# Fitting a minibinder to a single-stranded DNA-binding protein

The binder covers a surface where helices meet β-strands on the single-stranded DNA-binding protein of a Chloroflexota bacterium. Much of this surface is nonpolar, with arginines and glutamates among the hydrophobic side chains.

Target sequence: MKRHNRVILDGLIQSVRTEVRRVGGEAVPAVHFQIATDAVEKGGVHPAVAYGRLAAEIVIFGEAAAEHNVPVEVTLDGWLRTVWREEAPASTVVAERVVFHLPSEVRAAAVARLSALLNGEGGSHATG

Starting binder, 91 residues: MSIIEKMEEALKLFERAFDPFDPDDLDDFKKWLKKAAKKMKKDFTKLFKELGKGASREEFKESLERYYERHGLDGSELFIDTMLEQFDKRQ

The two are predicted to dock like this:
Amino acid sequence: MKRHNRVILDGLIQSVRTEVRRVGGEAVPAVHFQIATDAVEKGGVHPAVAYGRLAAEIVIFGEAAAEHNVPVEVTLDGWLRTVWREEAPASTVVAERVVFHLPSEVRAAAVARLSALLNGEGGSHATG
Amino acid sequence: MSIIEKMEEALKLFERAFDPFDPDDLDDFKKWLKKAAKKMKKDFTKLFKELGKGASREEFKESLERYYERHGLDGSELFIDTMLEQFDKRQ
């Protein structure tokens, strides 16, 4: 029998922190964040983590949204991971998929940011 | 407002929306992102060559989605949207 471990959350991304871990000499980028599905006093703020390209998406969409003063509303699909760190367990949602619910102008800004990185060896500081 | 000033303003808003970073970790993250973008540009060139002769936007999008499924990156909205923008500009 397969055992299920799936979490689906609709909420706002906040408290984003980036890190890069080195595992066997390989850089493994991670983004730690909270997803707020309800008020904190109702237990509606949940720690989460994303890796790799999904981490990059959270950062780039987050930067574009902050520039436009727009909250980062998402649907997050992942699984619950519990790590024993001292005497108490710590549970975190590991994101596998994130759908970003952002206005088109924010999405266009994020695309522009990634496009600049794709072409960034040319080093353009375009005006306007 | 200059591009530099706009970037500085965006960084301030980013800091307000996100917790501060360890500067070394942020630099390493940006380096990883540049490497990922370069790899994706190479893969885009290959996919575009294979499908660019009269391929529709939808056919190209499907090819990108299959690429990301093979790499375990379902739902890479931003990367797919960016590559689709590159495809659209070629038309």

The binder's second and fourth helices lie against the target's helices, while the loop after its first helix reaches the target's Val16 to Thr18. All structures and binding changes here come from computation, and none has been observed experimentally. Each step mutates the parent, meaning the best binder so far.

## The helical face and the neighbouring strand

Step 1 combines Phe18→Leu, Leu33→His and Leu78→Phe, and binding is expected to fall far below the parent's. The variant cannot be placed reliably on the target. In the parent, Phe18 touches target Val16, Leu33 meets target Ile60 and Leu117, and Leu78 sits among target Glu57, Ile60, Phe61, Ala110, Val111 and Leu114. Phenylalanine may crowd this pocket, and histidine may be too polar for its neighbours, but the effects cannot be separated.

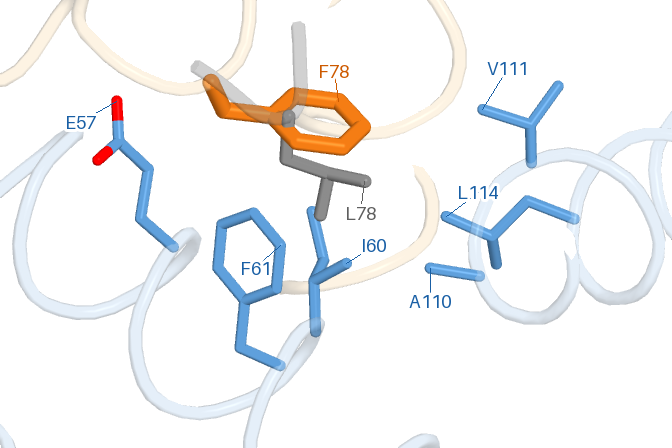
Leu78→Phe, with the old side chain gray, the new one orange, and target residues including Ile60, Phe61 and Leu114 blue. In every panel, a dashed line is a polar contact in that particular model; only those that persist from model to model count as bonds in the text.

In step 2, predicted binding with Ala17→Tyr improves. Alanine, at the end of the first helix, only grazes target Ser15. Tyrosine reaches target Ile13, Val16, Gly62 and Val72 and hydrogen-bonds to the backbone of target Ile58, while its own backbone pairs with target Ser15 and Val16. A large ring with a polar tip plausibly fills space that alanine leaves empty. This variant becomes the parent.

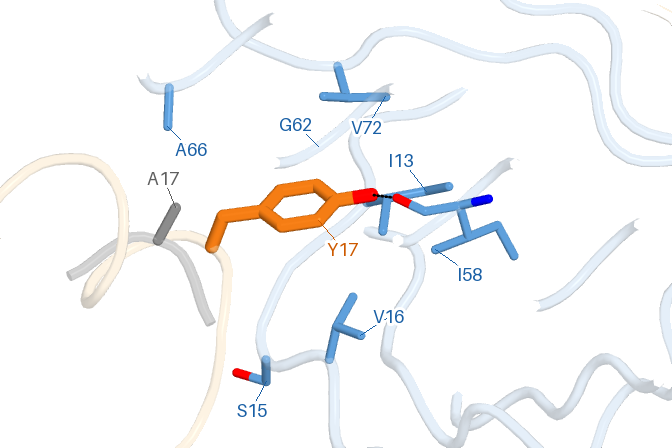
Ala17→Tyr among target Ile13, Val16, Ile58, Gly62 and Val72.

Introducing Tyr17→Trp, Asp28→Val and Glu85→Gln in step 3 sharply lowers predicted affinity. Tryptophan retains only the backbone pairing with target Val16. Binder position 28 still touches target Val20, and position 85 still meets target Val111 and Ser115. An oversized ring is a reasonable suspect, although the loss of two negative charges may also matter.

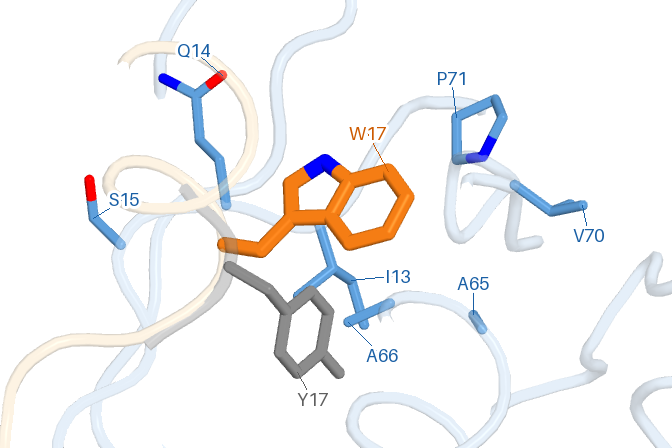
Tyr17→Trp near target Ile13, Ser15, Ala65 and Val70.

With Tyr17→Asp, Trp32→Leu and Ser76→Tyr in step 4, binding is expected to decrease greatly, and no dependable complex emerges. Aspartate brings a charge to tyrosine's largely nonpolar site, and leucine replaces a broad ring lying on target Pro29, Gly52 and Ala56. Position 76 gains bulk beside target Arg53 and Glu57. Any of these could contribute.

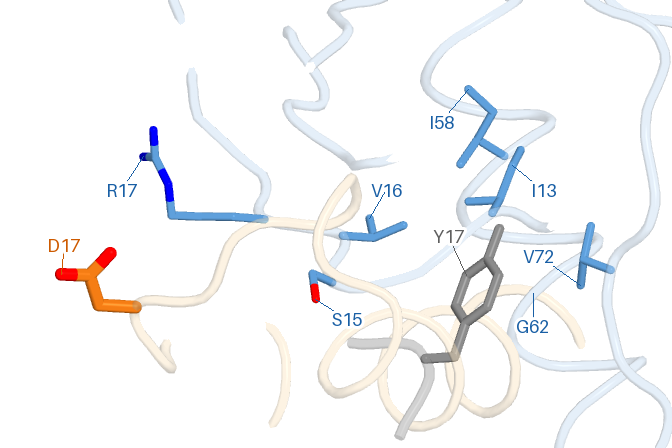
Tyr17→Asp laid onto the parent's pose, with target Ile13, Val16, Ile58 and Val72.

In step 5, modelled binding with Asp19→Ile, Asp25→Thr and Gln86→Arg worsens. Isoleucine keeps the backbone pairing with target Val16 but loses contact with target Ser15 and Arg17, whose positive charge may favor an acidic partner. Threonine settles against target Thr18 and Glu19. Arginine trades glutamine's contacts with target Ser115 and Leu118 for a hydrogen bond to target Asn119.

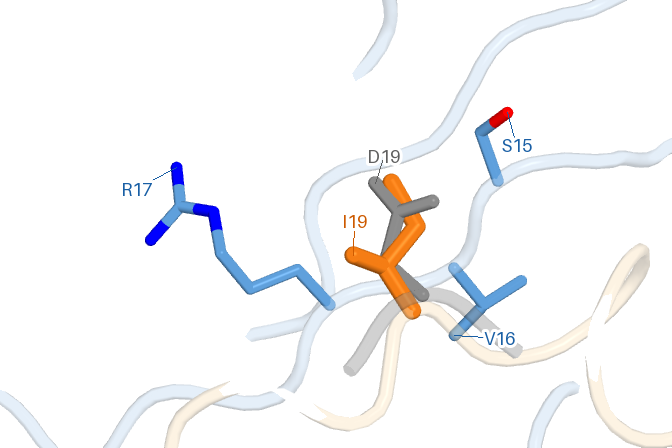
Asp19→Ile beside target Ser15, Val16 and Arg17.

Step 6 introduces Phe14→Ile, Asp25→Asn and Leu78→His, which greatly lower computed affinity and leave the binder's placement uncertain. The parent's Phe14 and Asp25 make only glancing contact, whereas its Leu78 fills the hydrophobic pocket. The cost of burying a polar histidine there is the likeliest explanation, though it is not tested alone.

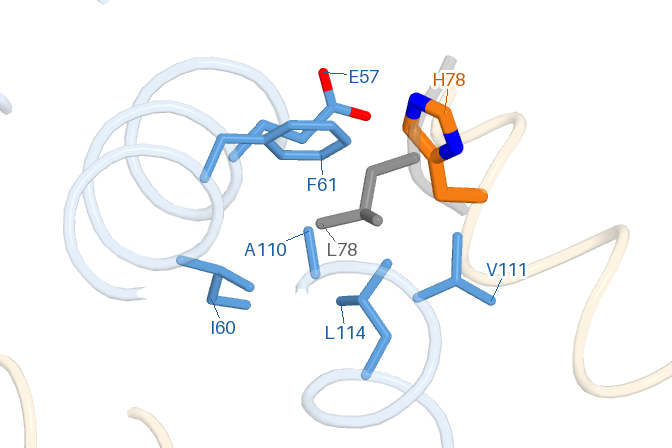
Leu78→His among target Ile60, Phe61, Val111 and Leu114.

For Arg16→His, Phe18→Ala and Leu73→Glu in step 7, binding is expected to decrease. Histidine loses a marginal contact, and alanine gives up the ring's packing against target Val16, Val59, Gly62 and Glu63. Glutamate gains a salt bridge to target Arg53, but the binder shifts and its Tyr17 loses backbone pairing with the target. The gains apparently do not cover the losses.

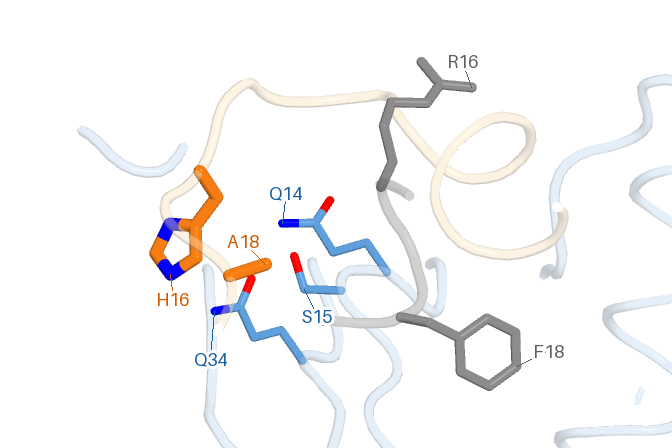
Phe18→Ala and Arg16→His, with the parent laid onto the new pose, near target Gln14, Ser15 and Gln34.

In step 8, predicted binding with Tyr17→Met, Trp32→Tyr and Asp74→Asn worsens markedly. The binder moves, and methionine finds no lasting contact in place of tyrosine's. The new Tyr32 still covers target Pro29 and Gly52 and hydrogen-bonds to the backbone of target Arg53, while position 74 stays peripheral. This again suggests that binder Tyr17 matters.

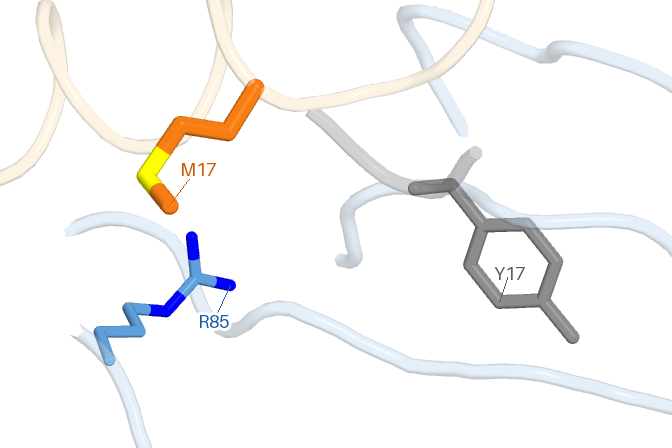
Tyr17→Met, with the parent laid onto the new pose and target Arg85 drawn.

## Around the pocket and the first loop

Introducing Leu78→Ile alone in step 9 lowers predicted affinity. Isoleucine touches the same pocket residues and keeps the backbone hydrogen bond to target Glu57, although the binder's Phe79 loses contact with that glutamate. Both side chains are hydrophobic and equal in size, so shape probably decides: isoleucine branches nearer the backbone and may fit less comfortably.

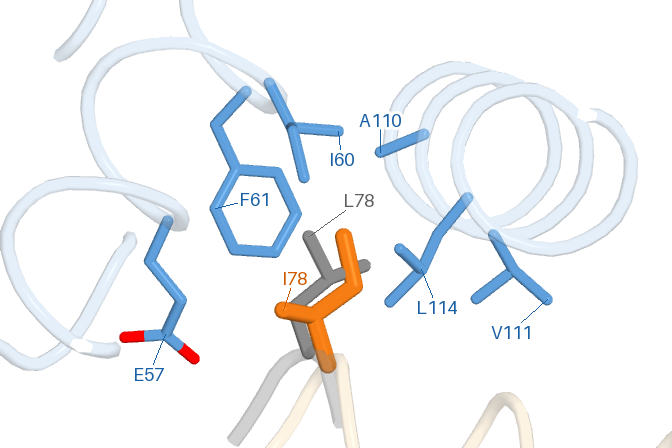
Leu78→Ile among target Glu57, Ile60, Phe61 and Leu114.

With Asp19→Glu in step 10, binding is expected to stay about level with the parent's. Glutamate preserves the contacts with target Ser15 and Arg17 and the backbone pairing with target Val16. The site seems to accept either acid, and the parent keeps aspartate.

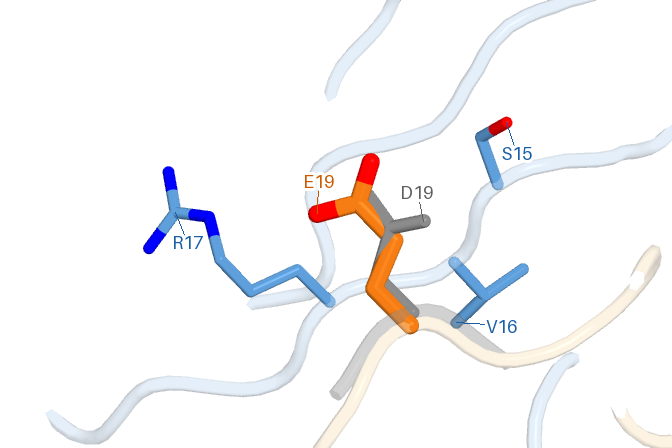
Asp19→Glu beside target Ser15, Val16 and Arg17.

In step 11, computed binding with Leu11→Val, Phe29→Ala and Phe79→Tyr worsens severely, with no well-defined bound arrangement. The parent's Leu11 is peripheral, but its Phe29 spans target Thr18, Pro29, Val31, Ala55, Ala56 and Val59, a patch too broad for alanine. Its Phe79 lies against target Arg53, Ala56, Glu57 and Leu114, where an added hydroxyl may not fit. Either aromatic mutation could be responsible.

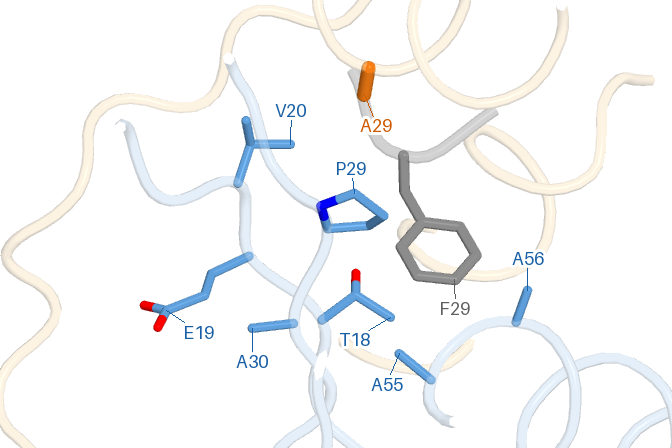
Phe29→Ala near target Thr18, Pro29, Ala55 and Ala56.

## The rim of the interface

Introducing Leu11→Lys in step 12 keeps predicted affinity roughly unchanged. Leucine merely brushes the target's terminal Gly128 and lysine has no steady partner, so little appears to be at stake. The mutation is not carried forward.

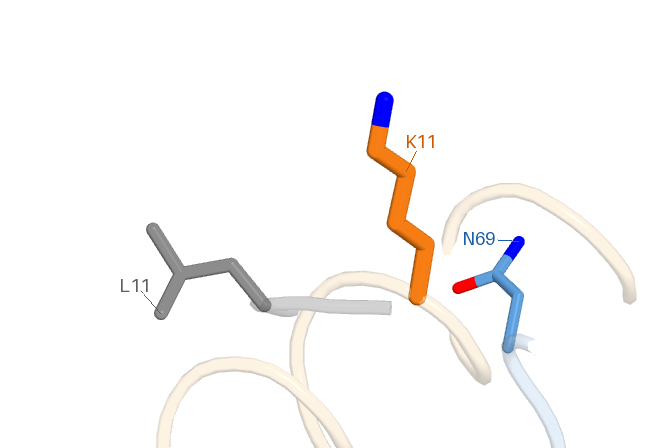
Leu11→Lys, with the parent laid onto the new pose and target Asn69 drawn.

With Lys6→Ala, Glu69→Lys and Ser76→Thr in step 13, binding is expected to increase greatly. Positions 6 and 69 have no steady target contact before or after, and threonine only skims target Arg53, Leu54 and Glu57. The binder shifts: its Phe21 gains packing against target Arg17 and Glu19, while its Tyr17 loses target Ile13 and the backbone pairing with target Ser15 and Val16. Contacts at the mutated sites do not explain the gain. All three mutations pass into the new parent.

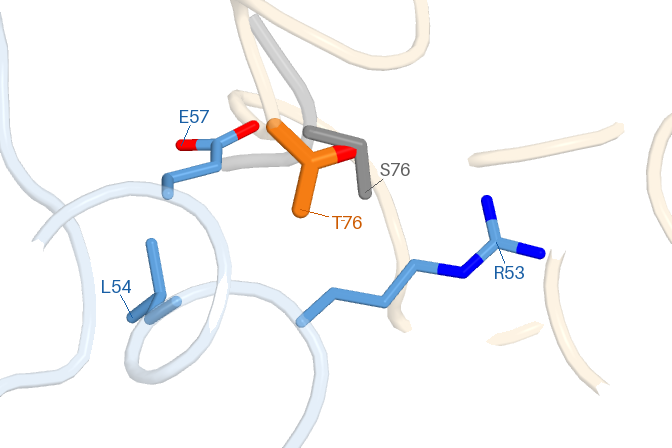
Ser76→Thr beside target Arg53, Leu54 and Glu57.

In step 14, modelled binding with Lys34→Ala worsens sharply. Lysine only lightly touches target Leu117, yet with alanine the binder shifts and its Phe21 leaves target Arg17 and Glu19. Longer-range attraction between lysine and target Glu121 is one possibility, although no salt bridge is predicted.

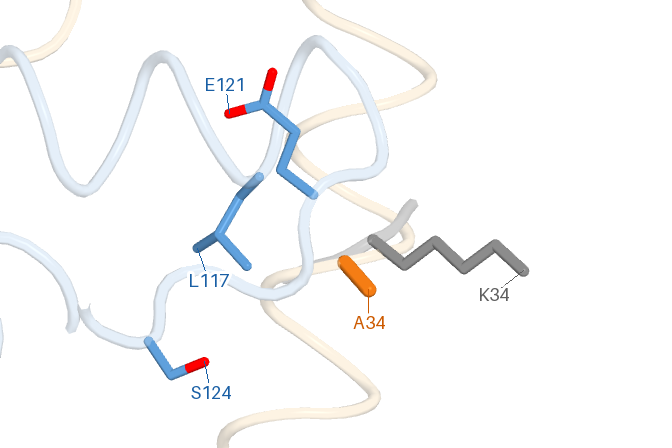
Lys34→Ala near target Leu117, Glu121 and Ser124.

Introducing Lys34→Leu in step 15 greatly lowers predicted affinity. Leucine keeps the faint contact with target Leu117. Elsewhere, binder Trp32 loses target Ala56 and binder Phe29 gains target Thr18. These changes explain little, but since neither a small nor a large nonpolar residue replaces lysine, its charge may be what counts.

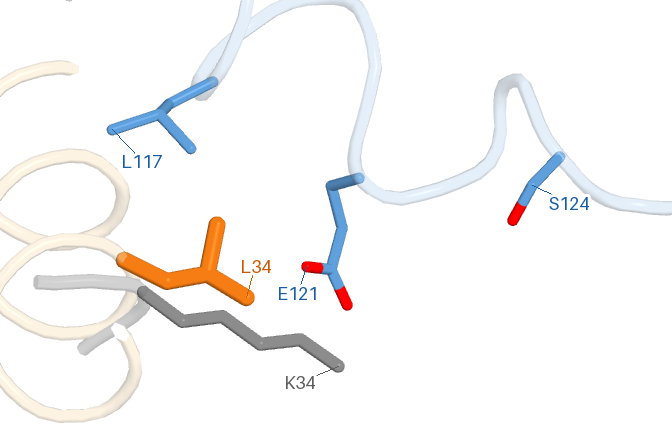
Lys34→Leu near target Leu117, Glu121 and Ser124.

With Phe14→Leu in step 16, binding is expected to remain about level. Phenylalanine has no steady target contact, whereas leucine rests against target Ala66. This small addition seems to bring no net benefit, and the parent stays.

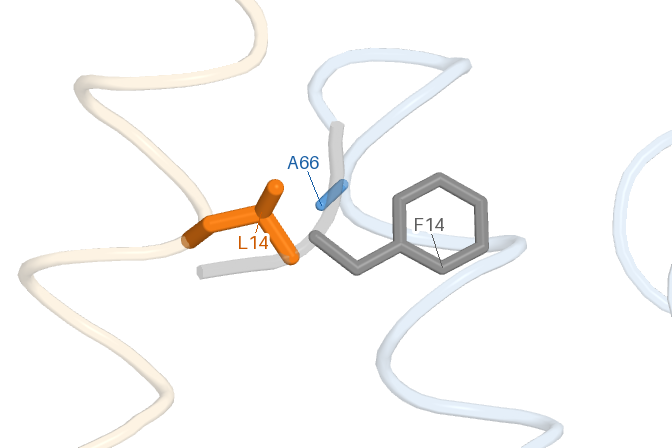
Phe14→Leu, with the parent laid onto the new pose, beside target Ala66.

## The whole interface

The best design carries Lys6→Ala, Ala17→Tyr, Glu69→Lys and Ser76→Thr. It is predicted to bind far better than the starting binder, through a confidently modelled interface.

Its sequence: MSIIEAMEEALKLFERYFDPFDPDDLDDFKKWLKKAAKKMKKDFTKLFKELGKGASREEFKESLERYYKRHGLDGTELFIDTMLEQFDKRQ

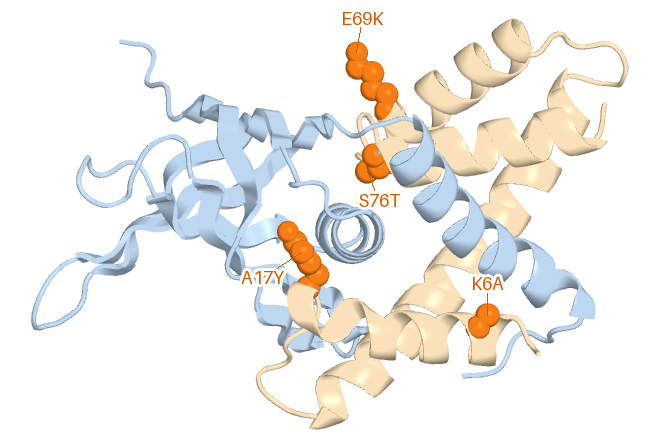
The final complex, with the target pale blue, the binder pale orange, and side chains that differ from the start as orange spheres.

The predictions favor a closely fitted hydrophobic centre. Binder position 78 prefers leucine, even over isoleucine, in the pocket lined by target Ile60, Phe61 and Leu114. The binder's Phe29, Trp32 and Phe79 gather around target Ala56, and its Leu33 covers target Ile60 and Leu117, although these four are mutated only in combinations.

Near the target's strand, the predictions favor tyrosine at binder position 17, which ends up against target Val16, Gly62 and Glu63. They also favor keeping phenylalanines at 18 and 21 and an acid at 19, facing target Arg17. Around the rim, the best model pairs binder acids with target arginines: Asp28 with Arg22, Asp74 with Arg97, and Glu77 and Asp81 with Arg107. The binder's Ala6, Lys69 and Thr76 are supported only as a set, while positions 11 and 14 tolerate the single mutations tried.

The predictions argue against reshaping binder Leu78, replacing Tyr17, shrinking the interface aromatics or putting polar groups into the hydrophobic centre. They also favor keeping binder Lys34 over a nonpolar substitute, however little it appears to touch the target.